Client: My target is a coil-containing protein from an unclassified Zobellviridae virus. The site mixes greasy helical side chains with charged arginines and a strand edge. How does a small helical binder satisfy all three?

The target: MSTVYILNRTRLIGENLEMHTRSTQAVCTELDIAHREMMERVADEIGRLARKGAREIYTTPLASNGNGIVIHYDDDEGVPMECYYQISTRELISE

The starting binder: MSLSDAKLRFAESIKTIDKVQDAFRKLFKKLGDDGSWEIYTLALQAGIRFINLSKDPDVDPKEVEKLLKRFLKKVDKAEDLEEIEEVLEELQ

This is the structural model for those sequences.
Amino acid sequence: MSTVYILNRTRLIGENLEMHTRSTQAVCTELDIAHREMMERVADEIGRLARKGAREIYTTPLASNGNGIVIHYDDDEGVPMECYYQISTRELISE
Amino acid sequence: MSLSDAKLRFAESIKTIDKVQDAFRKLFKKLGDDGSWEIYTLALQAGIRFINLSKDPDVDPKEVEKLLKRFLKKVDKAEDLEEIEEVLEELQ
């Protein structure tokens, strides 16, 4: 068995925080690689949100070990929104 | 402020956001595999700060661009990761 690190993104829409989409962004063999992939994608998402009119953008950690980040923002109509990234571990089963 | 002035101001803010993103993509590449989780976090926070300034209606986007150029000059002069971290911490 070997350990893999899965980076997922969840975009939530609306004040009820209804889950809208969740997608796998990367599957990594090293945690340090997963952290780098997450940070680059978080930075890109913040830019995308800002171009679409998002304001008051900030982040908070999901965990103290760096395995998750929440992007908080107000959309262009002032509605509070969240988008978050998480790294989870899985065991790769062979045989 | 007139409608045409507001449209020009918005267009300038988008250009500034693009410059901030380009600068921070280059910074992440410079940090590469040598960067720690902590320095990546500081770099992300710095980028967010510039982006929020670019969206602030009370702040001229051209002044944000001047601040960004000053910041990038300090990063460019840094000789190691510790000096880059110090430049990033000054923005906190």

Consultant: Every structure and outcome here is a computed view of the interface, with no laboratory measurement behind it. The binder's second helix lays W37, Y40, L44 and I48 along a largely nonpolar stretch including target M39, V42, A43 and I46, while its N52 and K55 hydrogen-bond to target backbone. From the first helix, binder D18 and Q21 meet target R51.

Client: Good or bad for binding: D18Q+Q21H+P57W?

Consultant: Bad, by prediction, so the starting design stays. The replacements remove binder D18's salt bridge and Q21's hydrogen-bonding amide, both directed at target R51. Leaving that arginine poorly partnered may hurt, but no reliable pose emerges to confirm it.

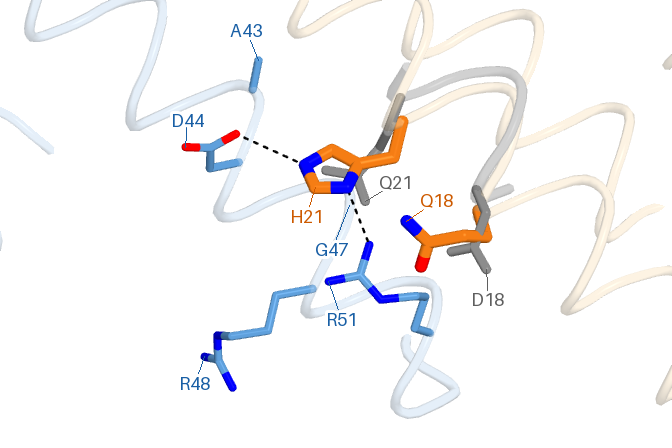
Q21H and D18Q near target D44, G47 and R51, with old side chains gray, new ones orange and target residues blue. The close-ups each come from a single predicted structure, whose polar contacts are dashed; the text goes by what most predictions agree on, which may be fewer bonds.

Client: Is the D33L+I51L variant predicted to bind more strongly?

Consultant: No, it appears comparable and is not kept. Binder L33 trades a salt bridge for packing against target R36, and L51 settles onto target I46 and A50, which isoleucine only grazed. Binder K55 loses a backbone hydrogen bond, so gains and losses may cancel.

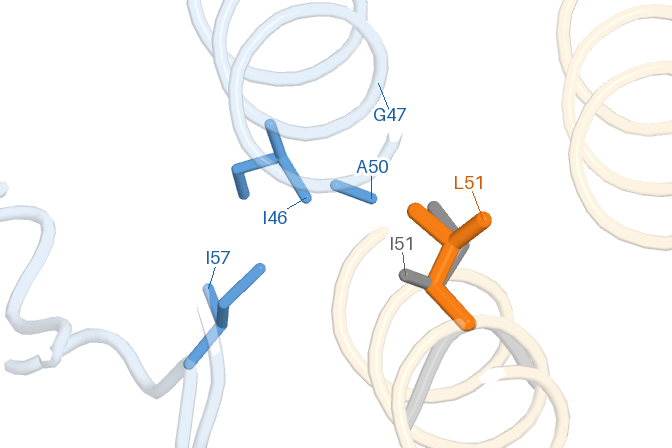
I51L beside target I46, A50 and I57.

Client: Could you help me understand the effect of I14V+N52M+P57F on recognition?

Consultant: Predicted recognition suffers, and the variant is dropped. Methionine lacks the amide of binder N52, which hydrogen-bonds to the backbone of target I57. The other two positions hardly reach the target, making N52M my suspect, though the modelled placement is too uncertain to tell.

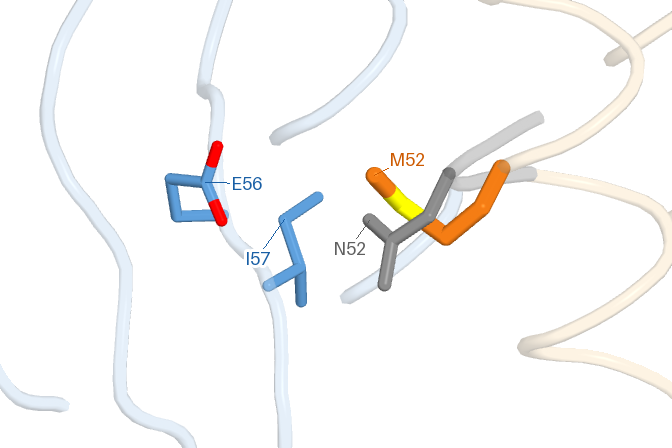
N52M beside target E56 and I57.

Client: Does Y40F+P57S improve complementarity at the interface?

Consultant: No, predicted binding is essentially unchanged, so we keep the start. Binder F40 leaves target R36 but still rests on M39, and binder S57 makes no lasting contact. The tyrosine hydroxyl seems dispensable.

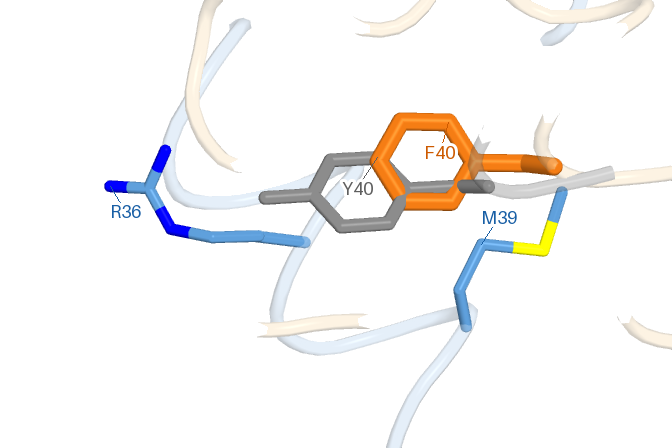
Y40F beside target R36 and M39.

Client: Does F28M+G32R+N52D compromise recognition?

Consultant: Yes, in the prediction, and it is set aside. The binder loses the F28 ring over target A43, gains a positive charge near target R36, and puts an aspartate, which normally cannot donate a hydrogen bond, by the target's strand. Without a dependable pose, any could be responsible.

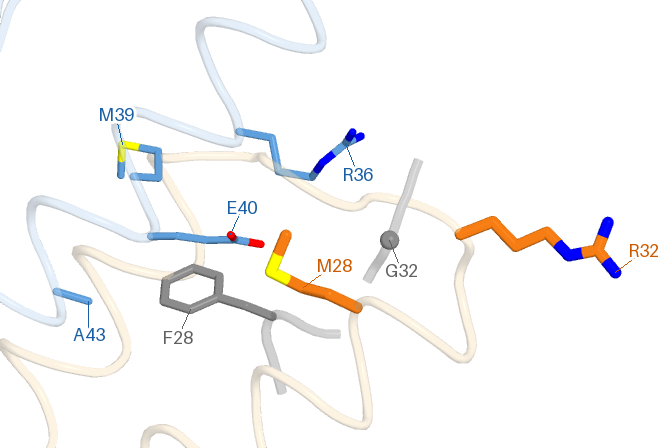
F28M and G32R, laid onto the earlier design's pose, near target R36, M39, E40 and A43.

Client: Is Q21E+I48M+I51L good or bad for binding?

Consultant: Predicted to be bad, so the start stands. Binder Q21 hydrogen-bonded to target R51, and binder I48 fitted against target I46 and T59. I51L was tolerated earlier, which points toward the other replacements, but the variant has no trustworthy pose to inspect.

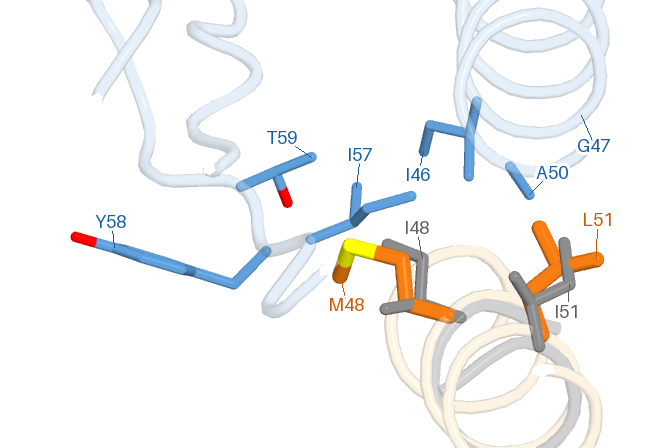
I48M and I51L near target I46, A50, I57 and T59.

Client: Is F10H+Y40K predicted to bind more strongly?

Consultant: Yes, much more strongly, and it becomes the best design so far. Binder K40 keeps tyrosine's contact with target M39, presumably through its hydrocarbon stem, and leaves R36; binder H10 just brushes target R51. Elsewhere, binder I17, F24 and I48 gain packing on target R51, A43 and I57 respectively, while binder R25 loses its salt bridge to target D44. This suggests the binder reseats, but neither replacement can be credited alone.

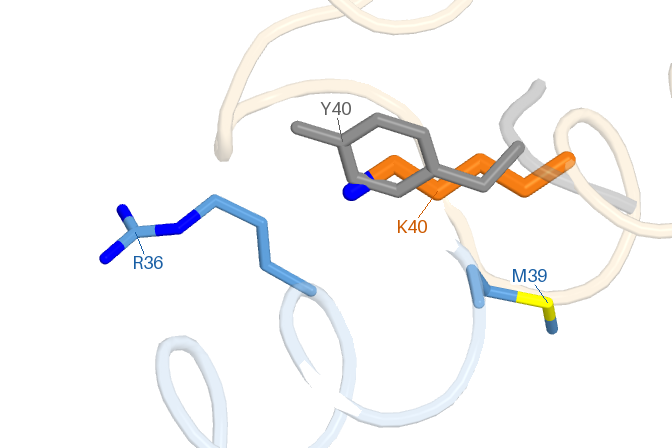
Y40K beside target R36 and M39.

Client: How does Q21E+R25K+T41M affect recognition?

Consultant: Predicted recognition suffers badly, so we stay with F10H+Y40K. New contacts do form: binder E21 and K25 make salt bridges to target R51 and D44 respectively, and binder M41 reaches target I69. However, binder E21 also sits near negatively charged target D44, and binder F24 comes off target A43. The added contacts may come at the price of a poorer overall fit.

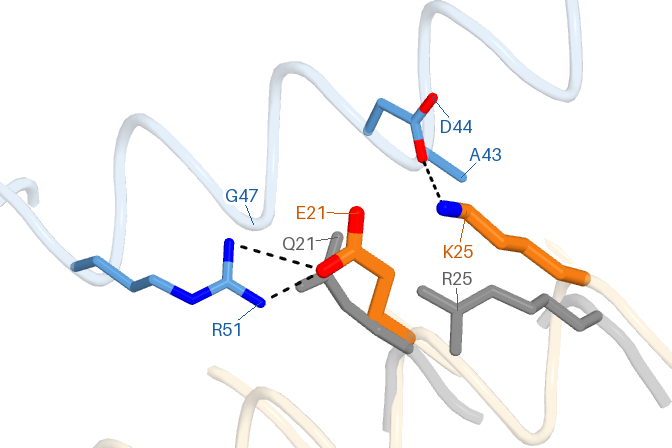
Q21E and R25K near target A43, D44, G47 and R51.

Client: Does Q21E+A23L+R25K improve complementarity?

Consultant: Yes, predicted binding improves, and this is now the best design so far. Binder E21 upgrades glutamine's hydrogen bond with target R51 to a salt bridge, still lying against target G47 and this time avoiding D44. Binder L23 and K25 make no lasting target contact. The previous trial shares Q21E+R25K, so the difference lies in having A23L instead of T41M. Leucine might steady the binder's helices, but the contacts cannot show that.

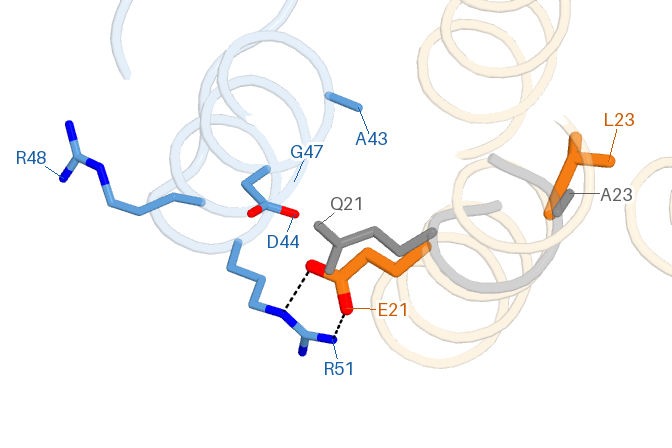
Q21E and A23L near target D44, G47 and R51.

Client: Does S4A+D22A+W37F compromise recognition?

Consultant: No, predicted recognition is unaffected, and we do not adopt it. Binder positions 4 and 22 stay clear of the target. Binder F37 retains tryptophan's contacts with target M39 and G66 and adds M38, so a smaller aromatic ring seems sufficient.

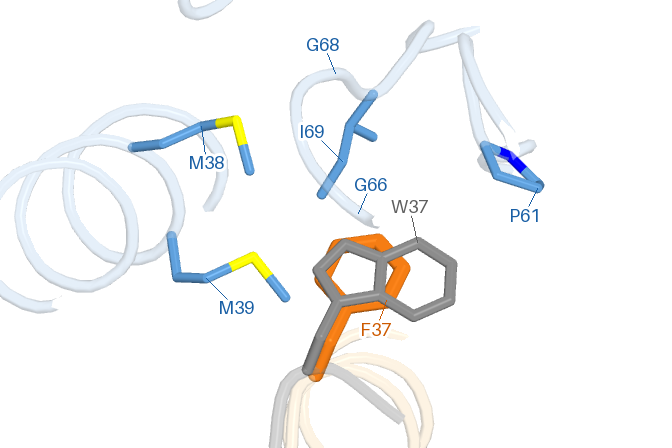
W37F near target M38, M39 and G66.

Client: Good or bad for binding: I17A+E21S+N52Y?

Consultant: Very bad, by prediction, so it is discarded. Binder A17 still touches target A50 and R51, but with much less side chain, and S21 reduces the R51 salt bridge to a hydrogen bond. Binder Y52 keeps a hydrogen bond to target I57's backbone, yet binder K55 loses packing on target A54 and R55. That end of the interface may loosen in several places together.

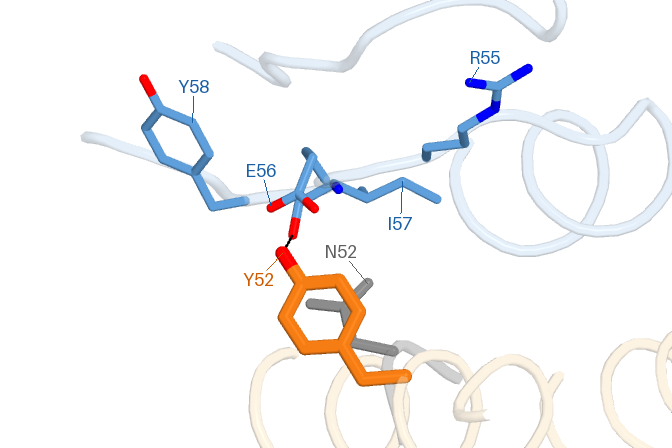
N52Y beside target R55, E56, I57 and Y58.

Client: Is K40R+I48V expected to bind more strongly?

Consultant: No, it appears comparable and is not carried forward. Binder R40 touches target R36 as well as M39, and the shorter V48 still reaches target I46 and I57. These conservative replacements preserve most packing, although binder L44 leaves target M39.

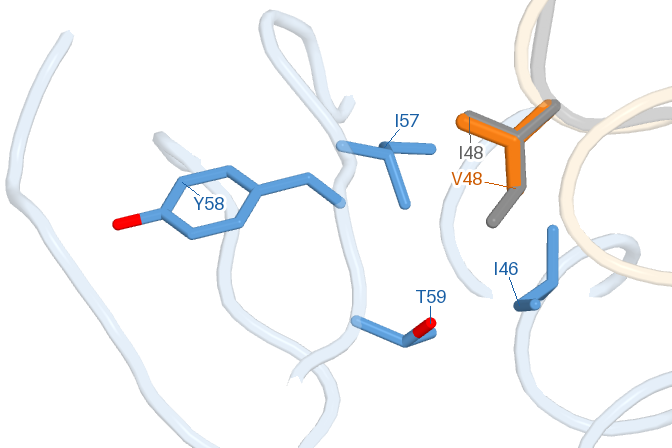
I48V near target I46, I57 and T59.

Client: What does F28A+I48M+I51L do to recognition?

Consultant: Recognition is predicted to suffer, so we leave it. Binder A28 cannot cover target M39 and A43 as phenylalanine does. Binder M48 extends to target Y58 and T59, and L51 stays on target A50, but binder L44 and K55 lose some packing. A wider reach at position 48 apparently does not make up for those losses.

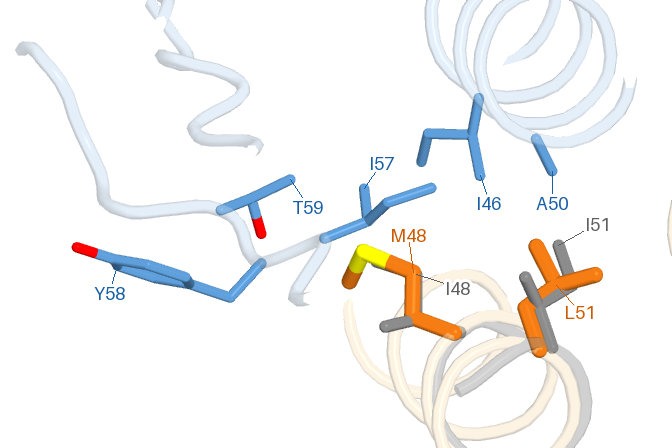
I48M and I51L near target I46, A50, I57, Y58 and T59.

Client: Does E21Q+I48S improve complementarity?

Consultant: No, predicted binding is about the same, and the best design so far stays. Binder Q21 returns to a hydrogen bond with target R51, and S48 keeps target I57 but loses I46. Binder N52 adds a hydrogen bond to target E56's backbone, perhaps compensating. This cautions against crediting the earlier gain to the E21 salt bridge alone.

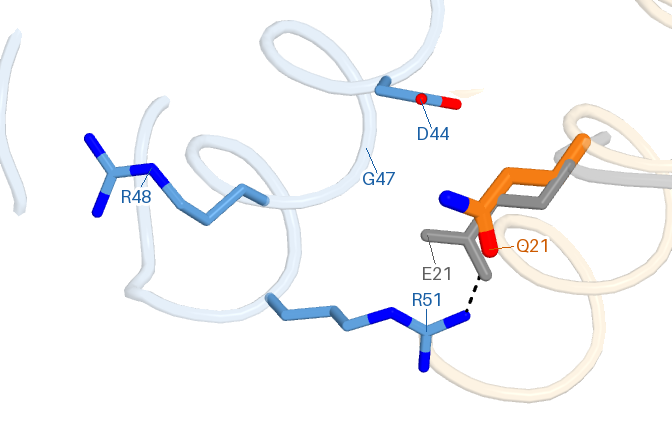
E21Q near target D44, G47 and R51.

Client: Does E21H+F28M+N52S compromise recognition?

Consultant: Yes, the prediction is weaker, and it is not kept. Binder H21 turns from target R51 to D44, M28 holds target M39 but loses A43, and S52 loses touch with the target, perhaps being too short to reach the strand. Binder K55 also sheds packing, so the blame cannot be narrowed down.

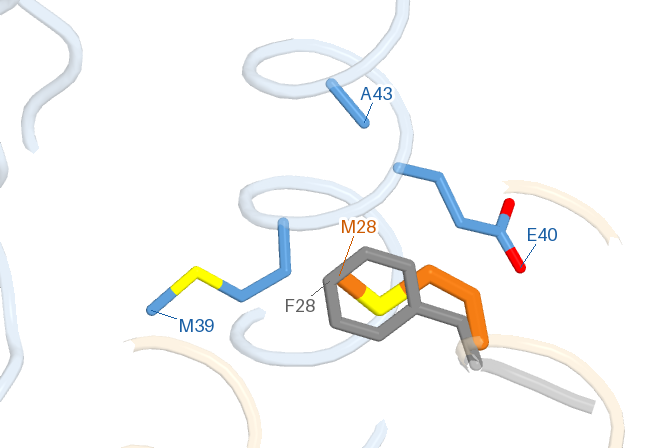
F28M near target M39, E40 and A43.

Client: Is E21Q+F28Q+K55L good or bad for binding?

Consultant: Bad, as modelled, so nothing changes. Binder Q21 merely skims target R51. Binder Q28 hydrogen-bonds to target M39's backbone but gives up the ring's packing on M39 and A43. Binder L55 keeps target R55 while losing A54 and the hydrogen bond to A50. Since E21Q was tolerated earlier, I suspect the other replacements.

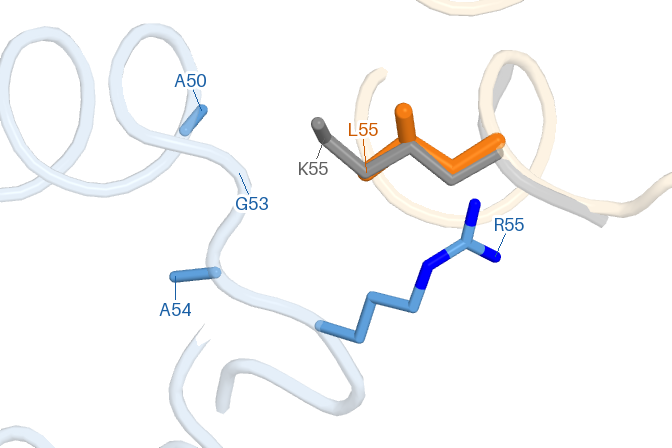
K55L beside target A50, G53, A54 and R55.

Client: Is D18Y+K55Y predicted to bind more strongly?

Consultant: No, it appears comparable and is not adopted. Binder Y18 packs against target R51 instead of forming a salt bridge, plausible for a ring beside arginine. Binder Y55 retains only target R55. Lysine's other contacts therefore seem expendable in this combination, which shifts suspicion in the previous trial toward F28Q.

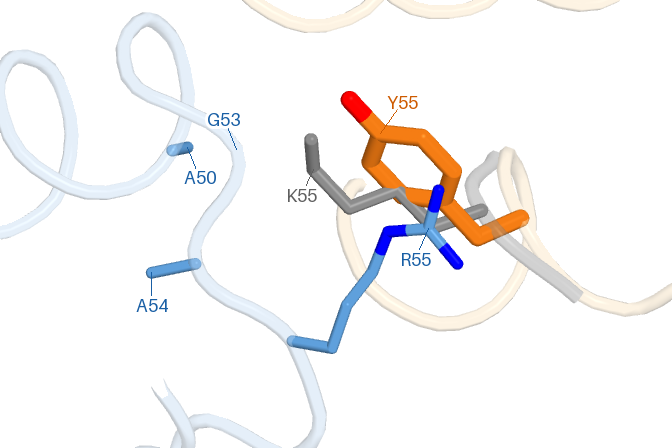
K55Y beside target A50, G53, A54 and R55.

Client: How does W37F+L44I affect recognition?

Consultant: Predicted recognition looks essentially the same, so it is not kept. Binder F37 again covers target M38, M39 and G66. Binder I44 loses target M39 but holds V42 and A43, suggesting that either aliphatic shape suits this patch.

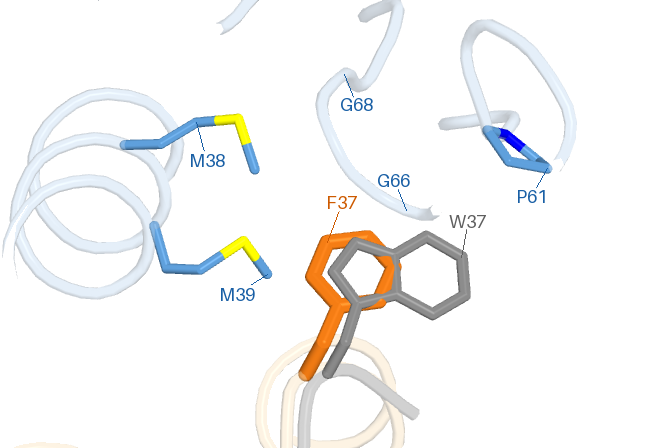
W37F near target M38, M39 and G66.

Client: Which design comes out best, and what does this target want?

Consultant: The best carries F10H+Y40K and Q21E+A23L+R25K. It is predicted to bind far better than the start, with a confidently modelled interface.

Its sequence: MSLSDAKLRHAESIKTIDKVEDLFKKLFKKLGDDGSWEIKTLALQAGIRFINLSKDPDVDPKEVEKLLKRFLKKVDKAEDLEEIEEVLEELQ

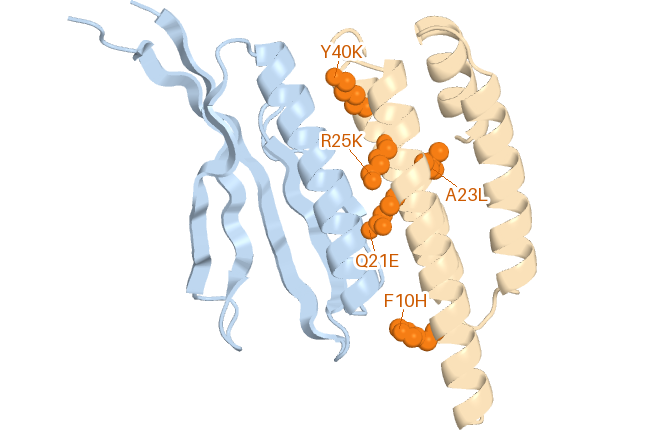
The final complex, with the target pale blue, the binder pale orange and side chains differing from the start as orange spheres.

Consultant: The predictions favor nonpolar cover for target M39, V42, A43 and I46: phenylalanines at binder positions 24 and 28, an aromatic at 37, and leucine or isoleucine at 44. Binder position 40 does well with lysine or arginine alongside H10, and 48 tolerates side chains smaller than isoleucine. Around target R51, they favor binder I17, aspartate or tyrosine at 18, and glutamate or glutamine at 21. At the target's strand edge, they favor binder N52, supported by K55.

Avoid replacing binder F28 or N52, or introducing methionine at 41 or 48. Every variant doing so is predicted to bind more weakly, although each carries other replacements too, so these are cautions rather than isolated causes.